# Shaping a minibinder against 5-formyltetrahydrofolate cyclo-ligase

The surface covered by this binder is a helix near the N-terminus of 5-formyltetrahydrofolate cyclo-ligase from Erysipelothrix sp., together with neighbouring loops and strands that mix aromatic and polar side chains. The binder has 77 residues and two helices. All structures and binding effects here are computed, and however believable, none has been measured.

Target sequence: MDKLAIRKLMYERRENLKNRDVLDAVILEKAKNISAAHQTIALFYAFNHEVNTVPLISYLLEQGKTVACPVIKAGVMRFMKVESIQDFEMGHFNIMEPVSKIEIDPALFDLIWVPLLAFNNQCYRVGYGKGYYDRFLIQTKGLKVGLAYEVQFIDIAFEDEKDVACDFVVTEVRG

Starting binder: QSLEELELEILFVRSHLRELERQLEAVRASSSSGGSSKDRAAKARLLRKQYRNTAEYLAEVEREYARAKRRERRRRQ

In silico complex, binder last:
């Protein structure tokens, strides 16, 4: 099964997932516990059927963490500092983008929460296909943790030489 | 833009359209949960506008894919 077929399967699995709010509560509690030991955190603003990270963004800011969220500028993913959950604007496809002009140097992140469509036993990911996270993750030494639902697991070796593994993946079952 | 890049874009945009459909259905279902009729109508109108814009964009990407695929067939001949 190639990456395109895996992406199609995982869009379907996420769409058909039930009790998402209950699963999110379990996943986010684990994410809070892991995040407690870290200060400078890269975290995505959930889009579509992703694990709902919005409460996690608010929580980490309340805990005094440095939080940065991604935006794509000129084909490059950059992480911009966020100081409040109100500091986003709706972009194309309802993707929420940080309004801040303050970019956090990738070398400063000690924890990165990584979105994905699929993951395997070796903690490699199938992403949305543009390679943004693979290119970003080589620039940082921080802990790389996938954030997903368990239905996104697939026991297939799909990775190639350019792919970057997460250190582990958190779901409602694991992590 | 390569055929692979266009295929990934089509997948992404189709997934977003399905999400917009789900959100519209949720707005219709919320009438039983006691939300304001005005607020539901406004949200539905916004979601329908987003759906139309996204569908128009998908149509453009699909046309570009068809053109790129025709070019690929000619190159093989």
């Amino acid at each position: 099964m190639d990456k395109l077929a895996i992406r199609k399967l995982m869009y379907e699995r996420r769409e058909n997932l039930k009790n998402r709010d209950v699963l999110d509560a379990v996943i986010l509690e684990k994410a809070k516990n892991i995040s407690a030991a870290h200060q400078t955190i890269a975290l995505f603003y959930a889009f579509n059927h992703e694990v709902n990270t919005v409460p996690l963004i608010s929580y980490l800011l309340e805990q005094g963490k440095t939080v940065a969220c991604p935006v794509i500028k000129a084909g490059v993913m950059r992480f911009m500092k966020v100081e409040s959950i109100q500091d986003f604007e709706m972009g194309h496809f309802n993707i929420m983008e940080p309004v801040s002009k303050i970019e956090i140097d990738p070398a400063l992140f000690d924890l990165i929460w990584v979105p994905l469509l699929a993951f395997n036993n070796q903690c490699y990911r199938v992403g949305y296909g543009k390679g943004y996270y693979d290119r970003f993750l080589i620039q940082t030494k921080g802990l790389k943790v996938g954030l997903a639902y368990e239905v996104q697991f697939i026991d297939i070796a799909f990775e190639d030489e350019k792919d970057v593994a997460c250190d582990f993946v958190v779901t409602e079952v694991r992590g | 833009q390569s055929l692979e890049e266009l295929e990934l874009e089509i997948l992404f945009v189709r997934s977003h359209l399905r999400e917009l459909e789900r959100q519209l259905e949720a707005v219709r279902a919320s009438s039983s949960s006691g939300g304001s009729s005005k607020d539901r109508a406004a949200k539905a109108r916004l979601l329908r506008k987003q759906y139309r814009n996204t569908a128009e964009y998908l149509a453009e990407v699909e046309r570009e894919y068809a053109r790129a695929k025709r070019r690929e067939r000619r190159r093989r001949q």

Each mutant is compared with the parent, the best design up to that point. Target residues are labelled as such, and all others belong to the binder.

## Mutant 1

With p.His16Trp + p.Glu19Asp + p.Thr54Leu, predicted binding is improved. In helix 1, Trp16 gives up histidine's contacts with target Phe93 and lies against target Phe47, Asn48 and Asn94. The shorter Asp19 hydrogen-bonds to the backbone of target His49. In helix 2, Leu54 touches target Asn94, where threonine met target Phe93.

The binder shifts, and Phe12 gains a backbone hydrogen bond to target Asn48. The broad indole may suit this loop surface, though no mutation can be credited alone. This mutant becomes the parent.

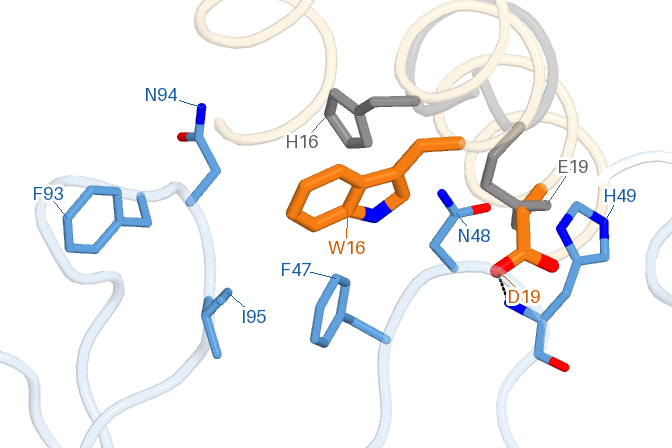
Positions of p.His16Trp + p.Glu19Asp near target Phe47, Asn48, His49 and Asn94, with old side chains gray, new ones orange and target residues blue. In every panel, a dashed line is a polar contact in that particular model; the description keeps to bonds found in a majority of the models.

## Mutant 2

The combination p.Leu8Val + p.Phe12His + p.Leu54Asn is predicted to bind more tightly. Val8 keeps leucine's contacts with target Leu4 and Lys8 and adds target Arg7. His12 retains phenylalanine's packing against target Tyr11, Phe47, Asn48 and Tyr128, while its polar ring adds hydrogen bonds to target Tyr11 and Asn48. Asn54 and the unchanged Ser15 gain hydrogen bonds to target Asn94 and Asn48, respectively.

Pairing polar groups without sacrificing packing plausibly explains the gain. All three mutations are carried forward.

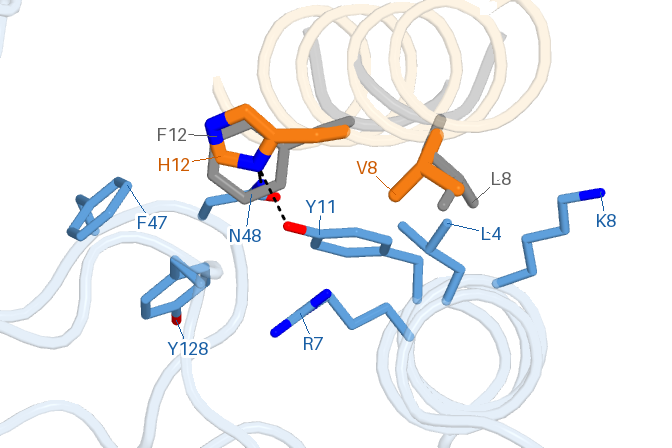
Positions of p.Phe12His + p.Leu8Val beside target Leu4, Lys8, Tyr11, Phe47 and Asn48.

## Mutant 3

After p.Asn54Leu + p.Tyr57Glu + p.Arg75Ala, all in helix 2, predicted binding is essentially unchanged. Leu54 still touches target Asn94 but cannot hydrogen-bond through its side chain. Glu57 only grazes that residue, while Tyr57 and either residue at 75 make no lasting contact. The Asn54 hydrogen bond therefore seems dispensable. The parent stays.

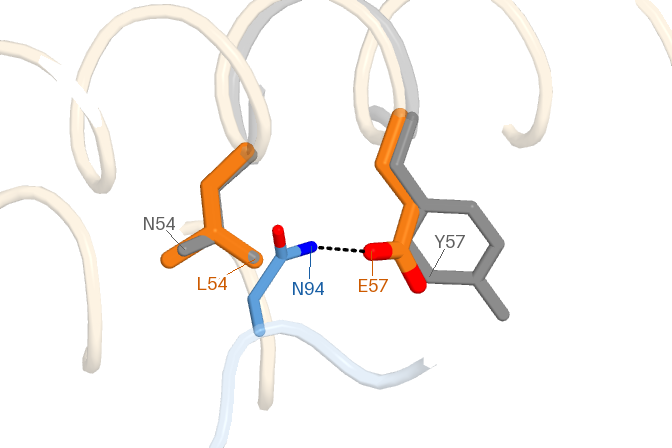
Positions of p.Asn54Leu + p.Tyr57Glu near target Asn94.

## Mutant 4

For p.Ser2Thr + p.Leu11Val + p.Lys49Arg, predicted binding is much weaker. In the parent, Ser2 sits in a loop without steady target contact, Leu11 rests on target Lys8, and Lys49 in helix 2 lies against target Met90. The mutant cannot be placed reliably, so contacts do not explain why such conservative changes cost so much. It is dropped.

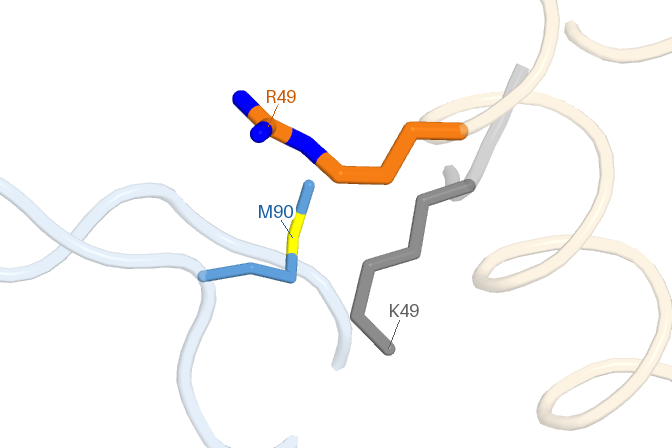
Position of p.Lys49Arg beside target Met90.

## Mutant 5

With p.Val8Phe + p.Ser15Lys + p.Arg18Val, the binder is predicted to bind far worse. No dependable complex emerges. The parent's Ser15 hydrogen-bonds to target Glu15, Asn48 and His49, and Arg18 forms a salt bridge with target Glu15. Lysine may be too long for serine's niche, valine cannot form the bridge, and Phe8 may crowd the target helix. The parent is retained.

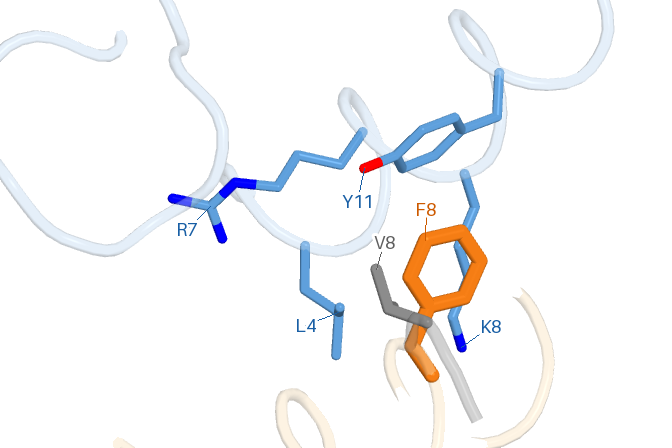
Position of p.Val8Phe among target Leu4, Arg7, Lys8 and Tyr11.

## Mutant 6

Introducing p.Glu4Asn + p.Glu5Asp + p.Ser15Asp greatly reduces predicted binding. Both glutamates, early in helix 1, touch target Leu4 in the parent. The mutant's placement is uncertain, but Asp15 would bring a negative charge beside target Glu15. Together with mutant 5, this hints that position 15 favors a small, neutral side chain. These mutations are discarded.

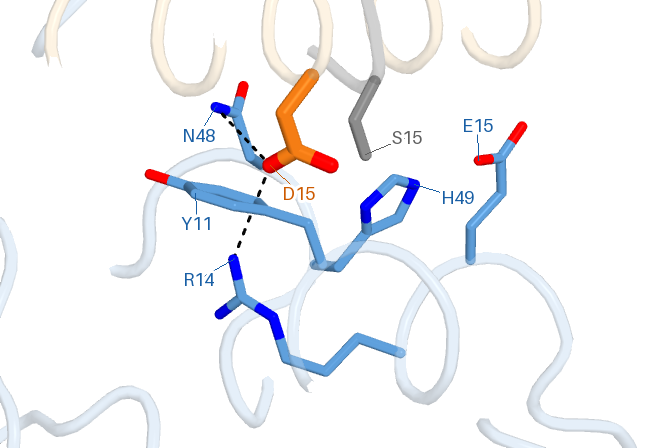
Position of p.Ser15Asp near target Glu15, Asn48 and His49.

## Mutant 7

With p.Glu7Asp + p.His12Tyr + p.Asn54Leu, predicted binding is sharply reduced. Asp7 only brushes target Lys8, where glutamate made a salt bridge. Tyr12 still touches target Tyr11 and Tyr128 but loses histidine's side-chain hydrogen bonds and its packing on target Phe47 and Asn48. Ser15 and position 54 each lose a hydrogen bond too.

Since Leu54 was tolerated in mutant 3, suspicion falls on helix 1, where tyrosine may be too large to fit as histidine does. The parent stands.

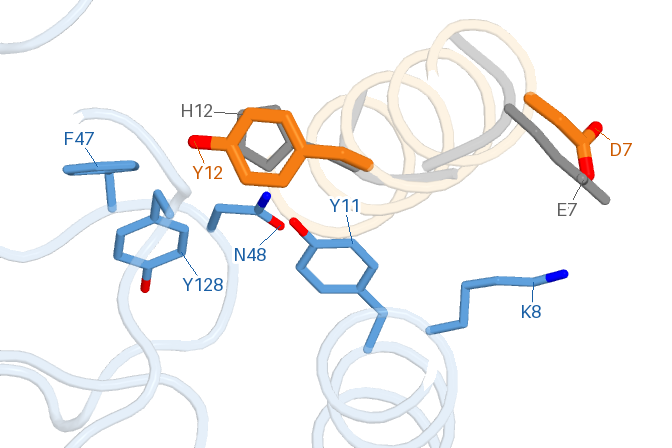
Positions of p.His12Tyr + p.Glu7Asp near target Lys8, Tyr11, Phe47 and Asn48.

## Mutant 8

The set p.Glu4Lys + p.Glu5Arg + p.Arg18Gln is predicted to bind far more weakly. The binder adopts a different pose, in which Lys4 and Gln18 have no stable partner and Arg5 skims target Val99.

Lys4 might seem a good match for target Asp2, which lies near Glu4 in the parent. However, the target helix also carries Arg7 and Lys8, which could repel the new positive charges, and Gln18 forfeits the salt bridge to target Glu15. The mutant is set aside.

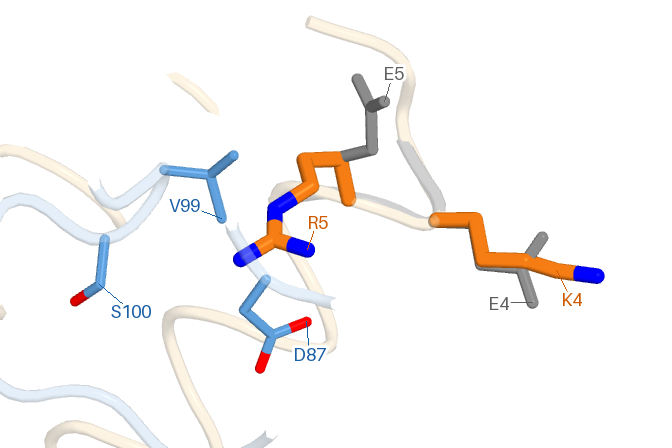
Positions of p.Glu4Lys + p.Glu5Arg near target Asp87, Val99 and Ser100, with the old binder laid onto the new pose.

## Mutant 9

For p.Glu7Phe + p.Val8Ala + p.Leu46Phe, predicted binding is much reduced. No trustworthy pose is found. Phe7 cannot replace the salt bridge to target Lys8, Ala8 offers the target helix less surface than valine, and Phe46 adds bulk where leucine in helix 2 met target Met96. Any of these could contribute, and none is kept.

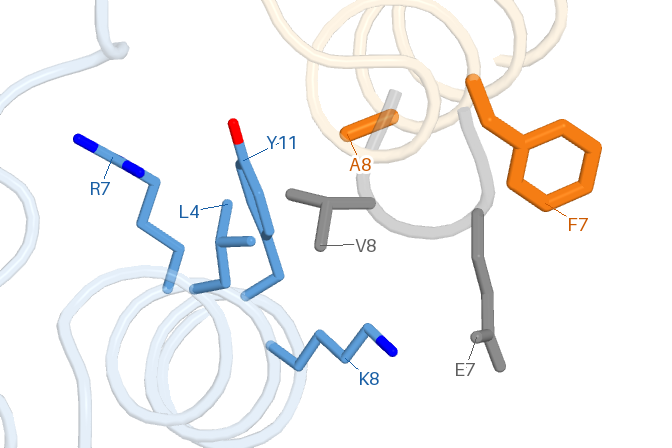
Positions of p.Val8Ala + p.Glu7Phe beside target Leu4, Arg7, Lys8 and Tyr11.

## Mutant 10

With p.Glu4Phe + p.His12Leu + p.Asp19Ser, the design is predicted to bind much worse. Its position is unresolved, so any explanation is tentative. Leu12 lacks the ring nitrogens that engage target Tyr11 and Asn48, Ser19 may fall short of the target His49 backbone, and Phe4 removes a charge beside the target helix. The parent remains.

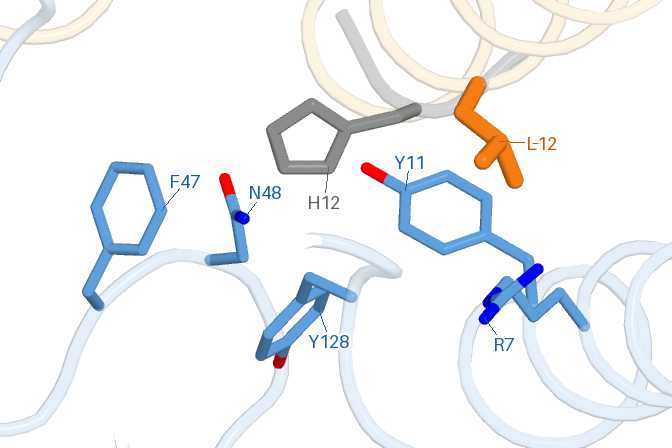
Position of p.His12Leu among target Tyr11, Phe47, Asn48 and Tyr128.

## Mutant 11

Combining p.Glu4Leu + p.Trp16Phe + p.Lys49Glu makes predicted binding far weaker. Again the model gives no reliable arrangement. The parent's Trp16 spans target Phe47, Asn48, Asn94 and Ile95, which a smaller ring may cover poorly. Lost charge at position 4, or reversed charge beside target Met90, could also matter. The mutant is not kept.

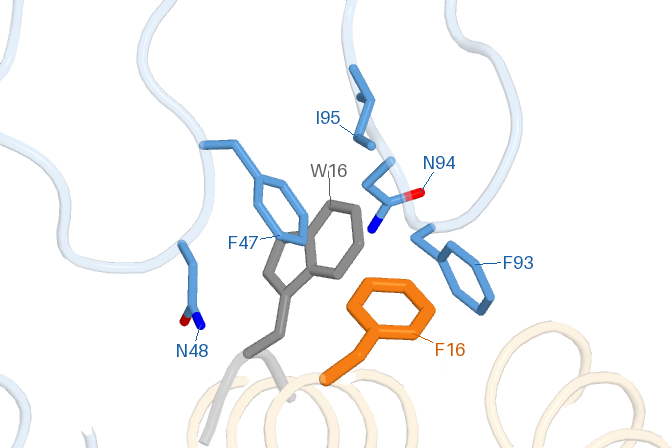
Position of p.Trp16Phe near target Phe47, Asn48, Asn94 and Ile95.

## Mutant 12

After p.Glu4Met + p.Leu11Tyr + p.Asp19Glu, predicted binding is strongly reduced. With the pose in doubt, only the parent offers clues. Tyr11 adds bulk against target Lys8, Glu19 may overreach aspartate's hydrogen bond to the target His49 backbone, and Met4 removes an acid near target Leu4. The parent is unchanged.

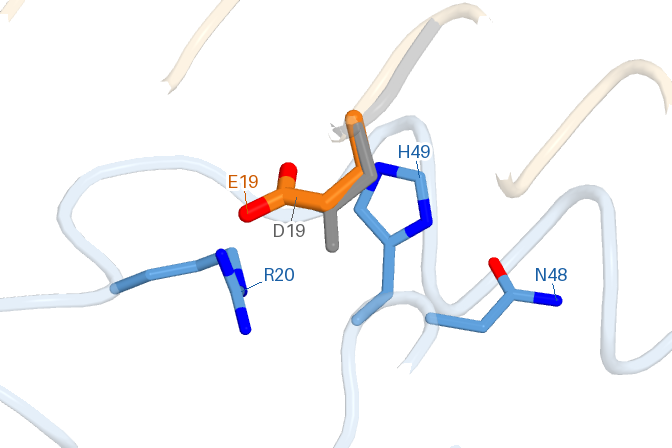
Position of p.Asp19Glu near target Arg20, Asn48 and His49, with the mutant laid onto the parent's pose.

## Mutant 13

The trio p.Glu7Asp + p.His12Phe + p.Trp16Tyr is predicted to bind worse. Asp7 trades the salt bridge for contact with target Leu4. Phe12 now lies against target Phe47 and Phe93, while Tyr16 touches target Phe93 and hydrogen-bonds to target Asn94. Both positions lose target Asn48.

The binder slides, recovering the starting design's salt bridge from Glu9 to target Lys130. That apparently does not repay the lost contacts, and the parent stays.

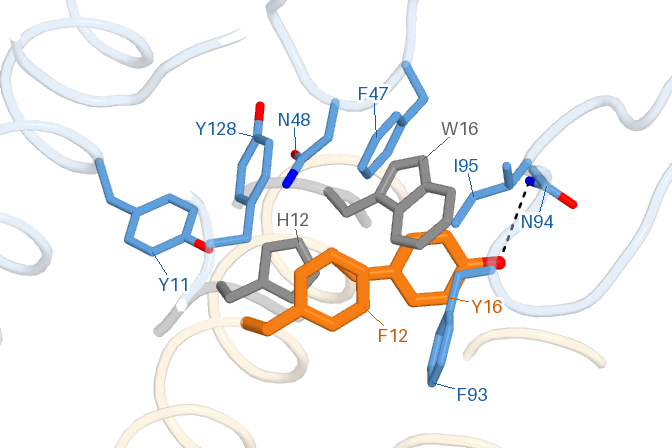
Positions of p.His12Phe + p.Trp16Tyr near target Phe47, Asn48, Phe93 and Asn94.

## Mutant 14

With p.Glu7Asp + p.Leu11Val + p.Glu64Ala, predicted binding is stronger. Asp7 preserves the salt bridge to target Lys8. Val11 keeps leucine's contact with that lysine and adds target Tyr11, although Val8 loses target Arg7. Position 64, in helix 2, has no steady contact before or after.

Shorter side chains may let the helices nestle together. Asp7 and Val11 both appeared in mutants with weaker predicted binding, showing how a triple mutant can mask an acceptable change. This becomes the parent.

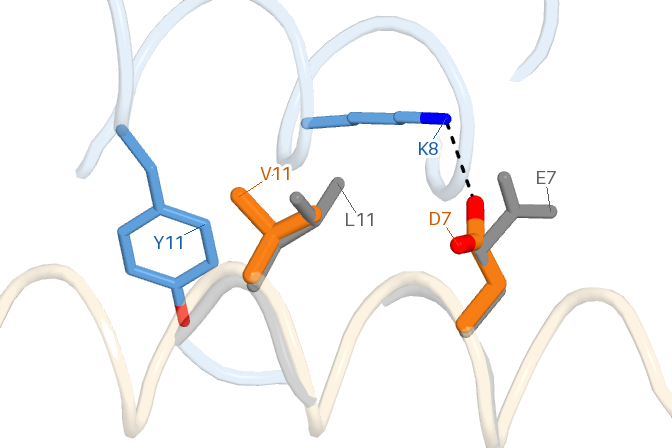
Positions of p.Leu11Val + p.Glu7Asp beside target Lys8 and Tyr11.

## Mutant 15

For p.Ser2Thr + p.Ser33Ala + p.Glu60Lys, predicted binding is about the same. These positions, in the opening loop, helix 1 and helix 2 respectively, make no persistent target contact in either design. His12 loses contact with target Phe47 at no evident cost. The parent is retained.

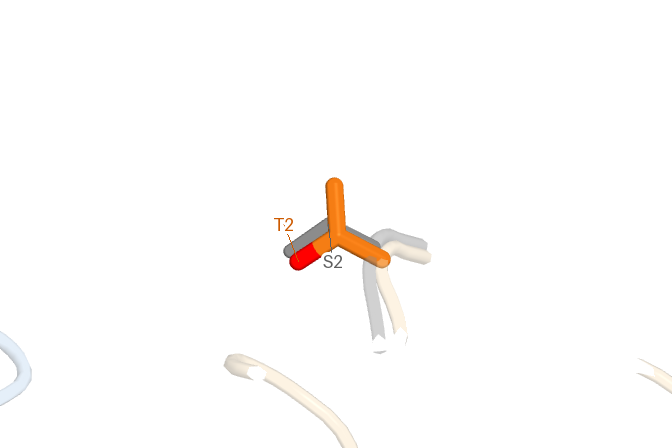
Position of p.Ser2Thr, with no target residue close enough to draw.

## The resulting design

Mutant 14 is the best overall. It has a confidently modelled interface and is predicted to bind far better than the starting design.

Final binder: QSLEELDVEIVHVRSWLRDLERQLEAVRASSSSGGSSKDRAAKARLLRKQYRNNAEYLAEVERAYARAKRRERRRRQ

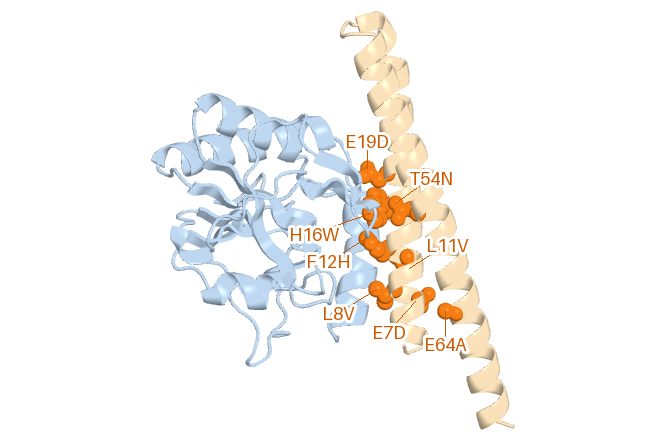
The final complex, with the target pale blue, the binder pale orange and side chains that differ from the start as orange spheres.

## What this target asks of a binder

The predictions favor a helix 1 anchored around target Asn48. His12 supplies a compact ring that both packs and hydrogen-bonds, Ser15 a small hydroxyl, Trp16 a broad aromatic face, and Asp19 a short acid reaching the loop backbone. Along the target helix, they favor valines at 8 and 11, an acid at 7 for target Lys8, and Arg18 for target Glu15.

Helix 2 adds Leu46 against target Met96, Lys49 and Gln50 against target Met90, and Asn53 and Asn54 at target Asn94, though position 54 also tolerates leucine.

The predictions argue against replacing His12 or Trp16, charging position 15, placing aromatic rings at 7, 8 or 11, or making positions 4 and 5 positive. Because every mutation came with others, these preferences remain inferences from combinations.